# A nanobody at the helix and strand of HypA

The starting design was a nanobody (VHH) of 113 residues, set against the hydrogenase maturation factor HypA from Pseudomonadota.

Target: MHELAVCQSVIRQAEAVAREHGARGITRIRLRIGVLSGVEPELLARAFPLAQAGTLAEGASLEMESLPVRVVCNRCEAESEVPANRLLCGVCGDWQTRVISGEEMLLESLELVTAEEGEHV

Starting nanobody: DVQLQASGGGSVQAGGSLRLSCVASQNVSGFLQLGWYRQVPGSQRERVALIWAGETEYAGSVEGRFTISRDNAKNSIYLQMNNLKPEDSAVYYCRATGFGDYWGQGTQVTVSS

Predicted structure:
Amino acid sequence: MHELAVCQSVIRQAEAVAREHGARGITRIRLRIGVLSGVEPELLARAFPLAQAGTLAEGASLEMESLPVRVVCNRCEAESEVPANRLLCGVCGDWQTRVISGEEMLLESLELVTAEEGEHV
Amino acid sequence: DVQLQASGGGSVQAGGSLRLSCVASQNVSGFLQLGWYRQVPGSQRERVALIWAGETEYAGSVEGRFTISRDNAKNSIYLQMNNLKPEDSAVYYCRATGFGDYWGQGTQVTVSS
């Protein structure tokens, strides 16, 4: 049930933002999901209808895109997109890299329904 | 914009304890993930602890010894580190993700044998 708990956390944050803007509902939630996050988008999508019931996000669509793995090289300072199982600099091939993206989940945007008409956040 | 300020690092002998703190310029309850990472010079940064979806997750190397927590009233995230070992020596960074991806500046932990 990790994916259900993730959906509930996403909806909770989306609701907090919606209430801050005086919204009466959420119509769309856009997420970016890191390849290294441990979250499976298909399982998240299956859990979302259960999590959204009875919330401000009831009826909302969930859109998900991947966050690729990006590293920065300690040798040449280049940033590059790399395979998750091979964290080498995409420019010089050096192994001394730092992961800068791909382990996280981001709430990219919300579509809201307010008294002042739909807002994007 | 969100700023994270990490502190609490220092030098300690093996077996000792430290508590790291990270203060956010905005409410920490508004983030999806709150975590601590560490990096030894010349190595890749690794995730040490994470608060996500009402649960905590830990790297296997620190499970049972480290505890991540938060205090929403103080906009703070903590890492309690017990039974420290020399291999725990690293720069520790806090991180918060949600409508953005923010990192603290790091705090050095040095564990001597």

Numbering runs sequentially along each chain, without an antibody scheme. The nanobody spanned a helix and a strand of the target. In CDR1, Leu32 lay against target Val10, Gln13, Met105 and Leu107, while Trp52 and Ala53 of CDR2 covered target Val6. Binder Gln33, Thr97 and Gly98 hydrogen-bonded to the strand's backbone, and Phe99 of CDR3 reached target Val17 and Leu107. Target Glu104 formed a salt bridge with binder Arg95 but also lay near the like charge of binder Asp101.

All structures and changes in binding described here came from computer prediction, not from experiment. Each new design was made from the best one so far, the working design, and compared with it.

## CDR3 and the target strand

The first design changed phenylalanine 99 to tryptophan, and predicted binding was stronger. The larger ring kept target Val17, Leu107, Ser109 and Leu110 but lost Glu108 and Val121. A backbone hydrogen bond to target Gln13 shifted from binder Gly30 to Ser29, and binder Arg95 and Thr97 lost some packing. The contacts did not clearly explain the gain. Trp99 entered the working design.

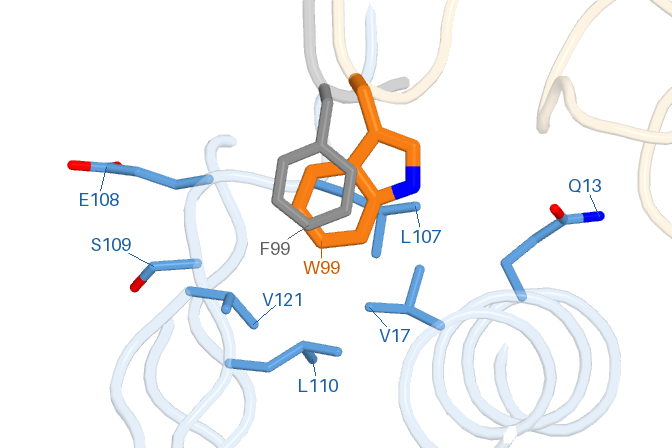
Phenylalanine 99 to tryptophan near target Val17 and Leu107, with the old side chain gray, the new one orange and target residues blue. Dashes in these pictures mark polar contacts in a single prediction; the text counts only contacts that most of the models share.

Serine 29 to leucine with threonine 97 to methionine was predicted to bind more weakly. Binder Ser29 had bonded to target Gln13 through its backbone, and Thr97 had rested against target Glu104. Both mutations put longer, nonpolar side chains beside polar partners, but the complex could not be placed reliably, leaving the cause uncertain.

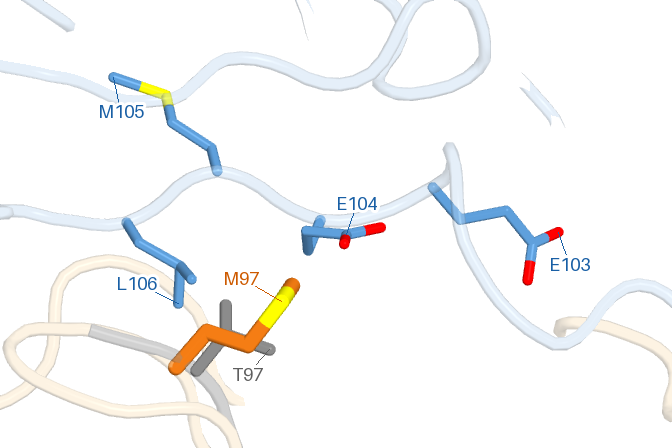
Threonine 97 to methionine beside target Glu103, Glu104, Met105 and Leu106.

Glutamate 55 to asparagine with glycine 98 to arginine was expected to hurt greatly. Binder Glu55 had hydrogen-bonded to target His2, and Gly98 had paired backbone to backbone with target Leu107. No trustworthy arrangement emerged. An arginine may have been too bulky where the main chains met, although its effect was not isolated.

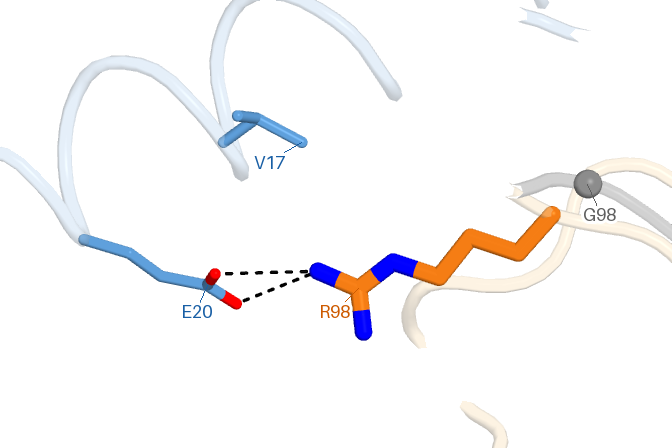
Glycine 98 to arginine, shown with target Val17 and Glu20.

Predicted binding was also far weaker after phenylalanine 31 to asparagine and aspartate 101 to lysine. Binder Phe31 had only grazed target Gln13. Lysine could in principle have turned the repulsion between binder Asp101 and target Glu104 into attraction, but the model gave no dependable complex in which to see it.

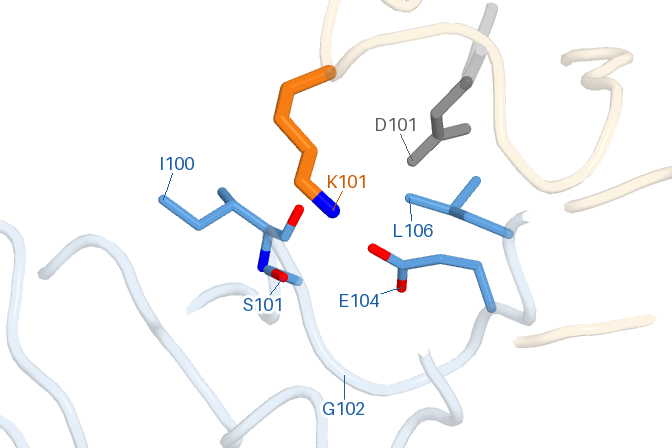
Aspartate 101 to lysine near target Glu104 and Leu106, with the variant laid onto the earlier design's pose.

Glycine 100 to alanine with aspartate 101 to tryptophan was computed to be strongly unfavorable. Binder Gly100 had brushed target Leu106, and Asp101 had sat near target Glu104. The nanobody's placement became uncertain. Added bulk may have disturbed the shape of CDR3, outweighing any relief from removing the charge.

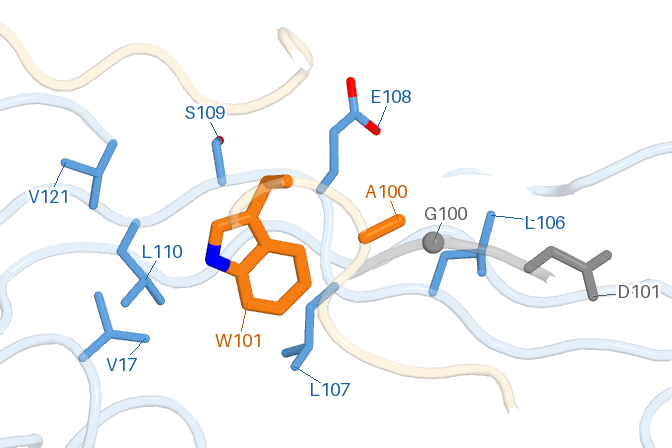
Glycine 100 to alanine and aspartate 101 to tryptophan, laid onto the earlier design's pose, with target Leu106, Leu107 and Glu108.

## CDR1 along the target helix

The next design combined glycine 30 to asparagine, tryptophan 52 to leucine and tryptophan 99 to phenylalanine, and was predicted to bind more tightly. Binder Asn30 took over the backbone bond to target Gln13 from Ser29. Leu52 only skimmed target Val6, Val39 and Met105, which tryptophan had pressed against, and Phe99 held target Val17, Leu107 and Ser109. Meanwhile, binder Gln33 and Thr97 gained hydrogen bonds to the backbone of target Glu103 and Met105, respectively, and binder Arg45 no longer lay near the like charge of target Arg98. Better seating along the strand may have explained the gain, but no single mutation could be credited. All three were kept.

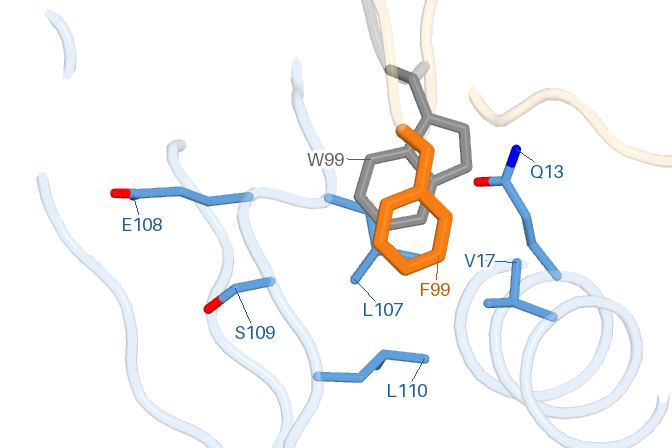
Tryptophan 99 to phenylalanine among target Val17, Leu107, Ser109 and Leu110.

Phenylalanine 31 to valine with glycine 100 to asparagine weakened predicted binding. Binder Val31 gained a backbone bond to target Gln13, but Asn100 lost glycine's light touch on target Leu106. The newly gained bonds from binder Gln33 and Thr97 to the target backbone also disappeared, which probably cost more than the helix contact returned.

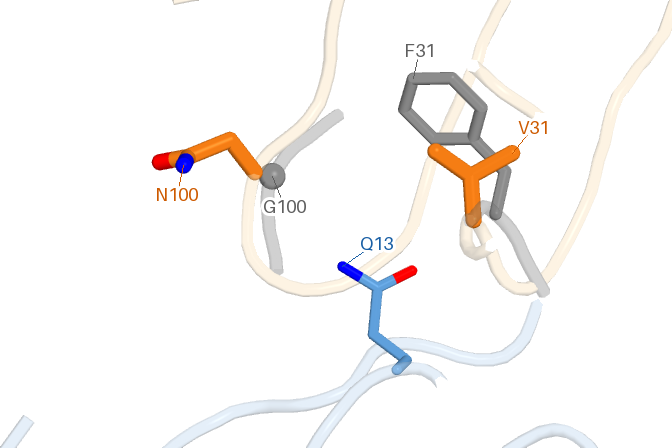
Phenylalanine 31 to valine and glycine 100 to asparagine, shown with target Gln13.

Asparagine 30 to leucine with phenylalanine 31 to leucine was computed to be favorable. Binder Leu30 kept the backbone bond to target Gln13 and added packing against target Arg12 and Ala16. Leucine suits such a surface, formed by an alanine methyl group and the hydrocarbon stem of an arginine. Leu31 remained as marginal a contact as phenylalanine, so position 30 was the likelier contributor. Both leucines joined the working design.

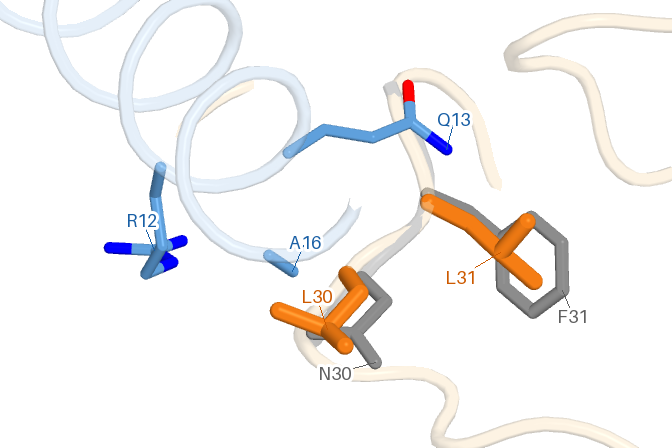
Asparagine 30 to leucine and phenylalanine 31 to leucine beside target Arg12, Gln13 and Ala16.

A design carrying leucine 30 to valine, glutamate 55 to asparagine and aspartate 101 to serine was predicted to bind more weakly. Binder Val30 still met target Arg12 and Ala16 but lost the bond to Gln13, perhaps because branching near the backbone shifted the loop. Asn55 preserved the contacts with target His2. Ser101 removed the repulsion from target Glu104 and grazed Leu106, without rescuing the design.

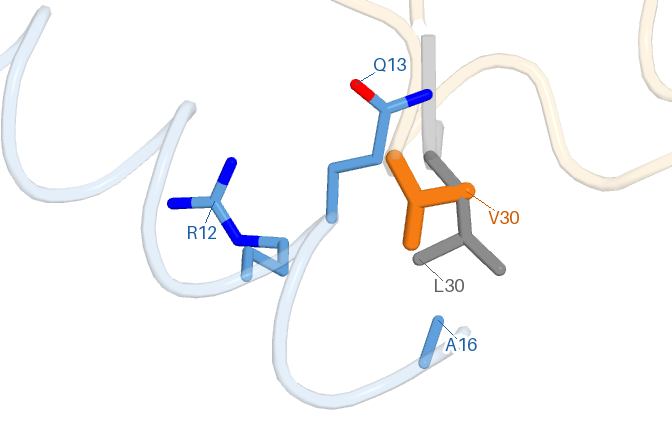
Leucine 30 to valine against target Arg12, Gln13 and Ala16.

## The strand's backbone and the neighboring hydrophobic patch

Glutamine 33 to proline with glycine 98 to arginine made predicted binding much weaker. Binder Gln33 had bonded to the backbone of target Glu103 and Met105, and Gly98 to that of target Leu107. Proline cannot replace glutamine's side-chain hydrogen bonds, so this pair plausibly disturbed both ends of the strand contact. The modelled complex was too uncertain to confirm it.

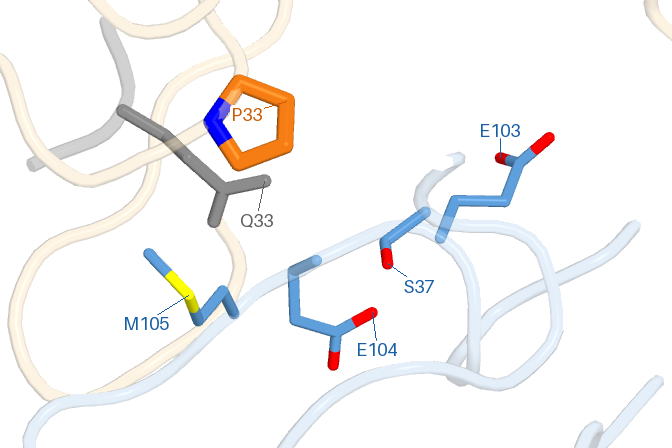
Glutamine 33 to proline near target Ser37, Glu103, Glu104 and Met105.

Serine 29 to asparagine, leucine 31 to phenylalanine and glycine 98 to serine were together expected to hurt. Binder Ser29 had by then formed a backbone bond to target Arg12, whereas Asn29 found no lasting partner. Phe31 still only brushed target Gln13, and Ser98 kept the pairing with target Leu107. Binder Leu30 lost target Arg12, while Leu32 traded target Ser9 for Gln13, Leu106 and Leu107, suggesting that CDR1 had shifted.

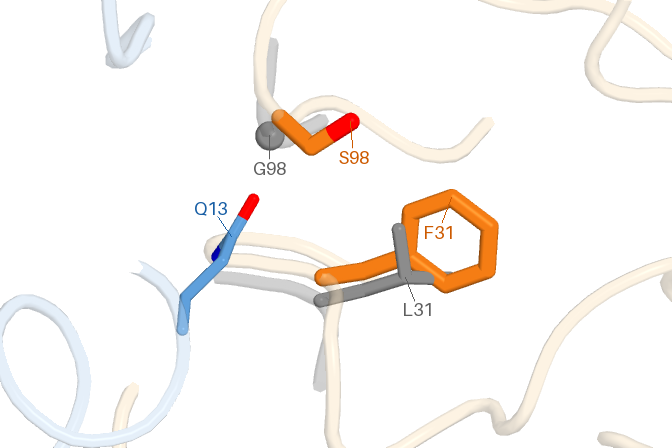
Glycine 98 to serine and leucine 31 to phenylalanine, shown with target Gln13.

With glutamate 55 to glutamine and phenylalanine 99 to glutamate, predicted binding was weaker. Binder Gln55 maintained the contacts with target His2. Glu99 made a backbone bond to target Gln13 but gave up all of the ring's packing, including that with target Val17, Leu107 and Leu110. A charged group poorly suits that greasy patch, making it the more likely cause.

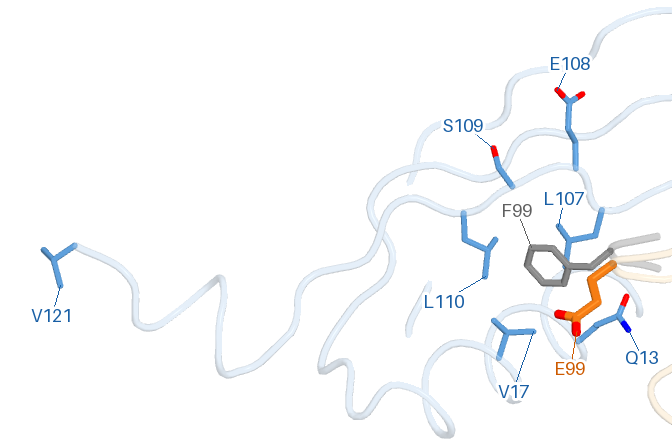
Phenylalanine 99 to glutamate near target Gln13, Val17, Leu107 and Leu110.

## CDR2 and the start of the helix

Alanine 53 to arginine with glutamate 55 to isoleucine was predicted to bind far more weakly. Binder Ala53 had fitted against target Ala5 and Val6, where arginine may have lacked room. Isoleucine's side chain could not reproduce the hydrogen bond from binder Glu55 to target His2. Without a reliable structure, both explanations remained inferences.

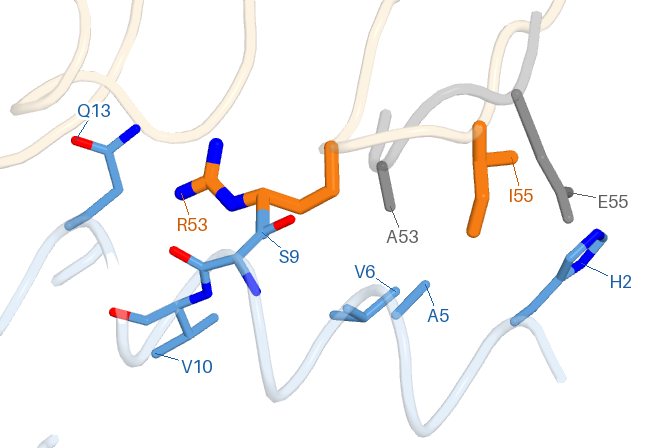
Alanine 53 to arginine and glutamate 55 to isoleucine near target His2, Ala5 and Val6.

Leucine 30 to asparagine, glutamine 33 to arginine and glutamate 55 to aspartate were computed to be highly unfavorable together. The replaced residues had held target Arg12 and Ala16, the strand's backbone, and His2, respectively. Arginine might have seemed a match for target Glu103 and Glu104, but no credible binding arrangement was found.

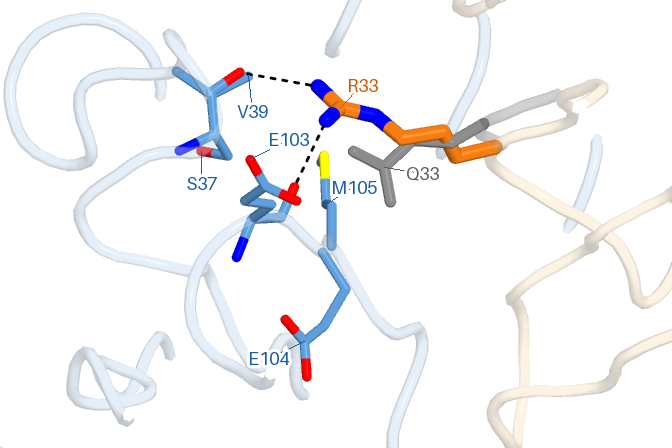
Glutamine 33 to arginine beside target Glu103, Glu104 and Met105.

Predicted binding fell sharply with leucine 31 to valine, leucine 52 to alanine and aspartate 101 to asparagine. Binder Leu31 had been peripheral and Asp101 near target Glu104, while Leu52 had settled against target His2 and Val6. Alanine may have been too short to fill that space, though the model could not position this design with any certainty.

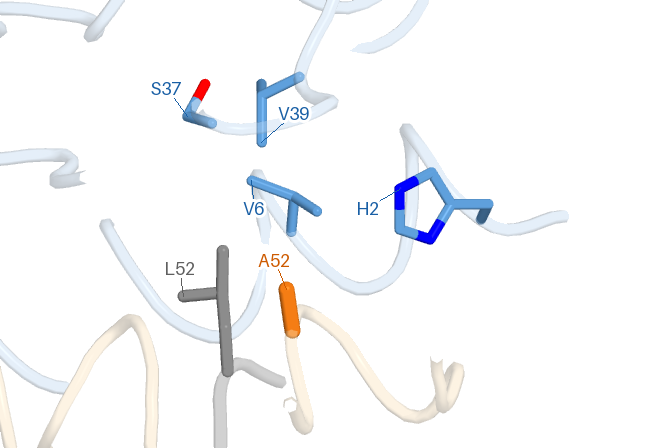
Leucine 52 to alanine near target His2, Val6, Ser37 and Val39.

## Hydrophobic contacts across helix and strand

Leucine 30 to phenylalanine, alanine 53 to glycine and phenylalanine 99 to leucine were expected to hurt considerably. Binder Phe30 kept target Ala16 but lost Arg12 and the bond to Gln13. Gly53, lacking a methyl group, only skimmed target Ala5 and Val6, and Leu99 retained just target Leu107. Contact thinned at every mutated site, which probably outweighed a new contact between binder Leu32 and target Leu106.

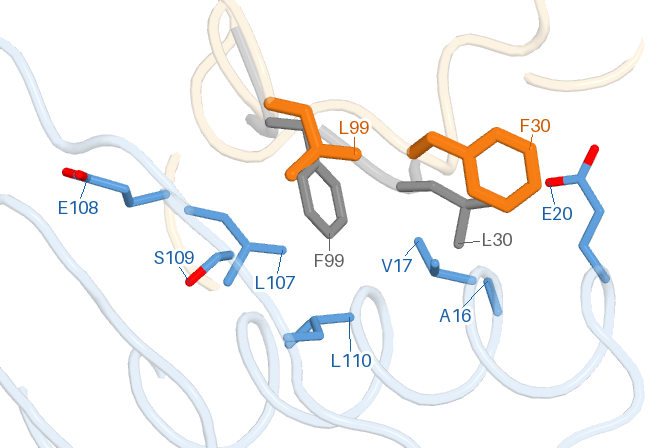
Phenylalanine 99 to leucine and leucine 30 to phenylalanine, with target Ala16, Val17 and Leu107.

Leucine 30 to asparagine, glycine 98 to isoleucine and phenylalanine 99 to glutamate also gave far weaker predicted binding. The design removed the nonpolar side chains that had met target Ala16 and Val17, and placed a branched residue at the backbone pairing with target Leu107. Its orientation was unresolved, so the contributions could not be separated.

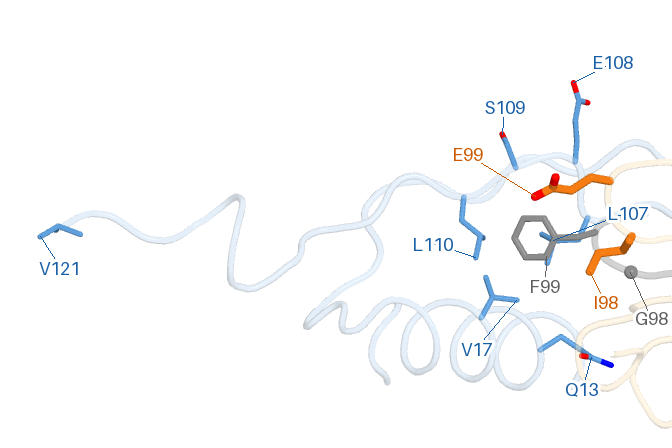
Phenylalanine 99 to glutamate and glycine 98 to isoleucine near target Val17, Leu107 and Ser109.

Serine 29 to asparagine with phenylalanine 99 to methionine was predicted to bind more tightly. Binder Asn29 leaned against target Arg12 in place of serine's backbone bond. Met99 kept target Val17 and Leu107 but released Ser109, Leu110 and Val121. Flexible methionine may have fitted the patch's center well, although the contacts alone did not explain the gain, and Asn29 had also appeared in a design predicted to be weaker. Both mutations were carried forward.

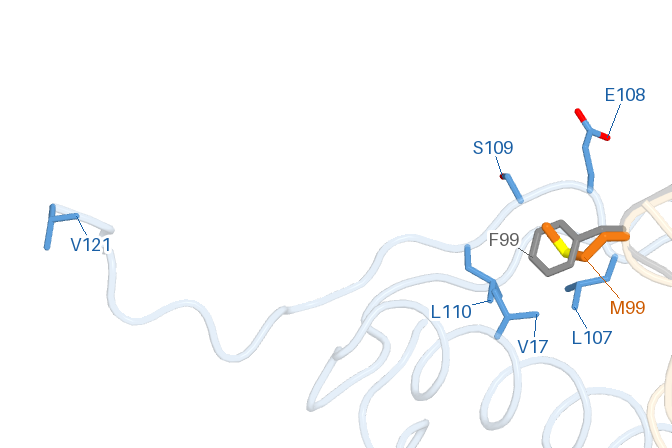
Phenylalanine 99 to methionine among target Val17, Leu107, Ser109 and Leu110.

Leucine 31 to tyrosine, leucine 32 to isoleucine and leucine 52 to phenylalanine were computed to be very unfavorable. Binder Tyr31 stayed marginal, and Ile32 kept target Val10 but lost Ser9 and Met105. Phe52 added target Val39 and Met105 to its Val6 contact. However, binder Leu30 lost target Arg12, and the hydrogen bonds from binder Tyr37 to target Glu103 and from binder Thr97 to target Met105 vanished. The altered side chains may have unseated the nanobody.

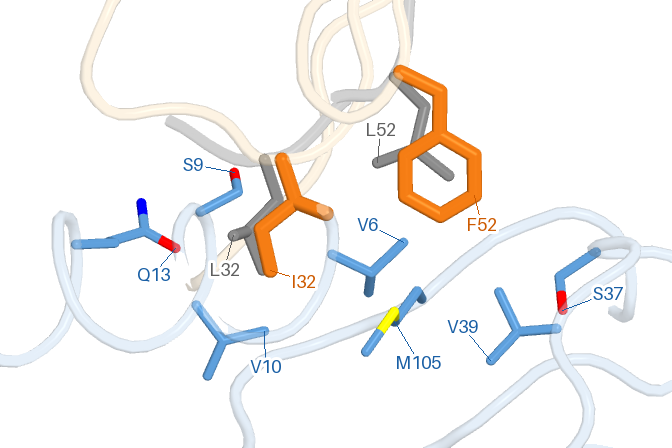
Leucine 32 to isoleucine and leucine 52 to phenylalanine near target Val6, Val10, Val39 and Met105.

## What HypA wants from a binder

The best design overall carried Asn29, Leu30, Leu31, Leu52 and Met99 in place of the starting residues. It was predicted to bind much more tightly than the start, with a confidently modelled interface.

Final nanobody: DVQLQASGGGSVQAGGSLRLSCVASQNVNLLLQLGWYRQVPGSQRERVALILAGETEYAGSVEGRFTISRDNAKNSIYLQMNNLKPEDSAVYYCRATGMGDYWGQGTQVTVSS

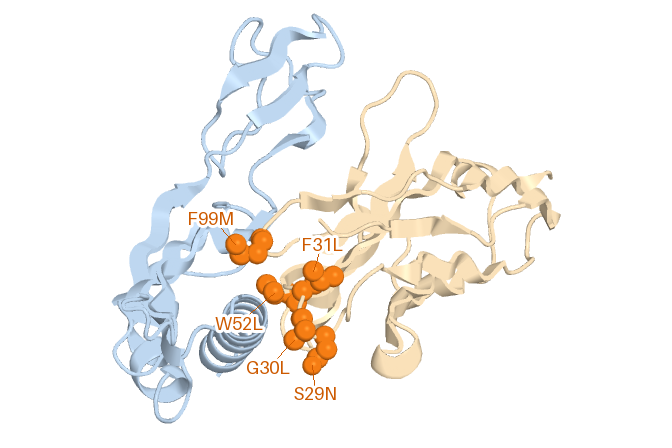
The final complex, with the target pale blue, the binder pale orange and side chains that differ from the start as orange spheres.

Along the helix, the predictions favored moderately sized hydrophobic side chains: binder Leu30 on target Arg12 and Ala16, Leu32 on target Val10 and Met105, and Leu52 with a small Ala53 over target Val6. Binder position 99 suited a nonpolar residue able to reach both target Val17 and Leu107. Position 55 kept its bond to target His2 as glutamate, glutamine or asparagine.

Along the strand, the predictions favored preserving the hydrogen bonds from binder Gln33, Thr97 and Gly98 to the target backbone, along with that from framework Tyr37 to target Glu103. They argued against bulk at binder position 98, charge at 99, and replacing Gly100 or Asp101, despite the latter's closeness to target Glu104. Because these mutations came in combinations, the cautions are tentative, but added contacts at one site did not pay off in the predictions when bonds to the strand were lost.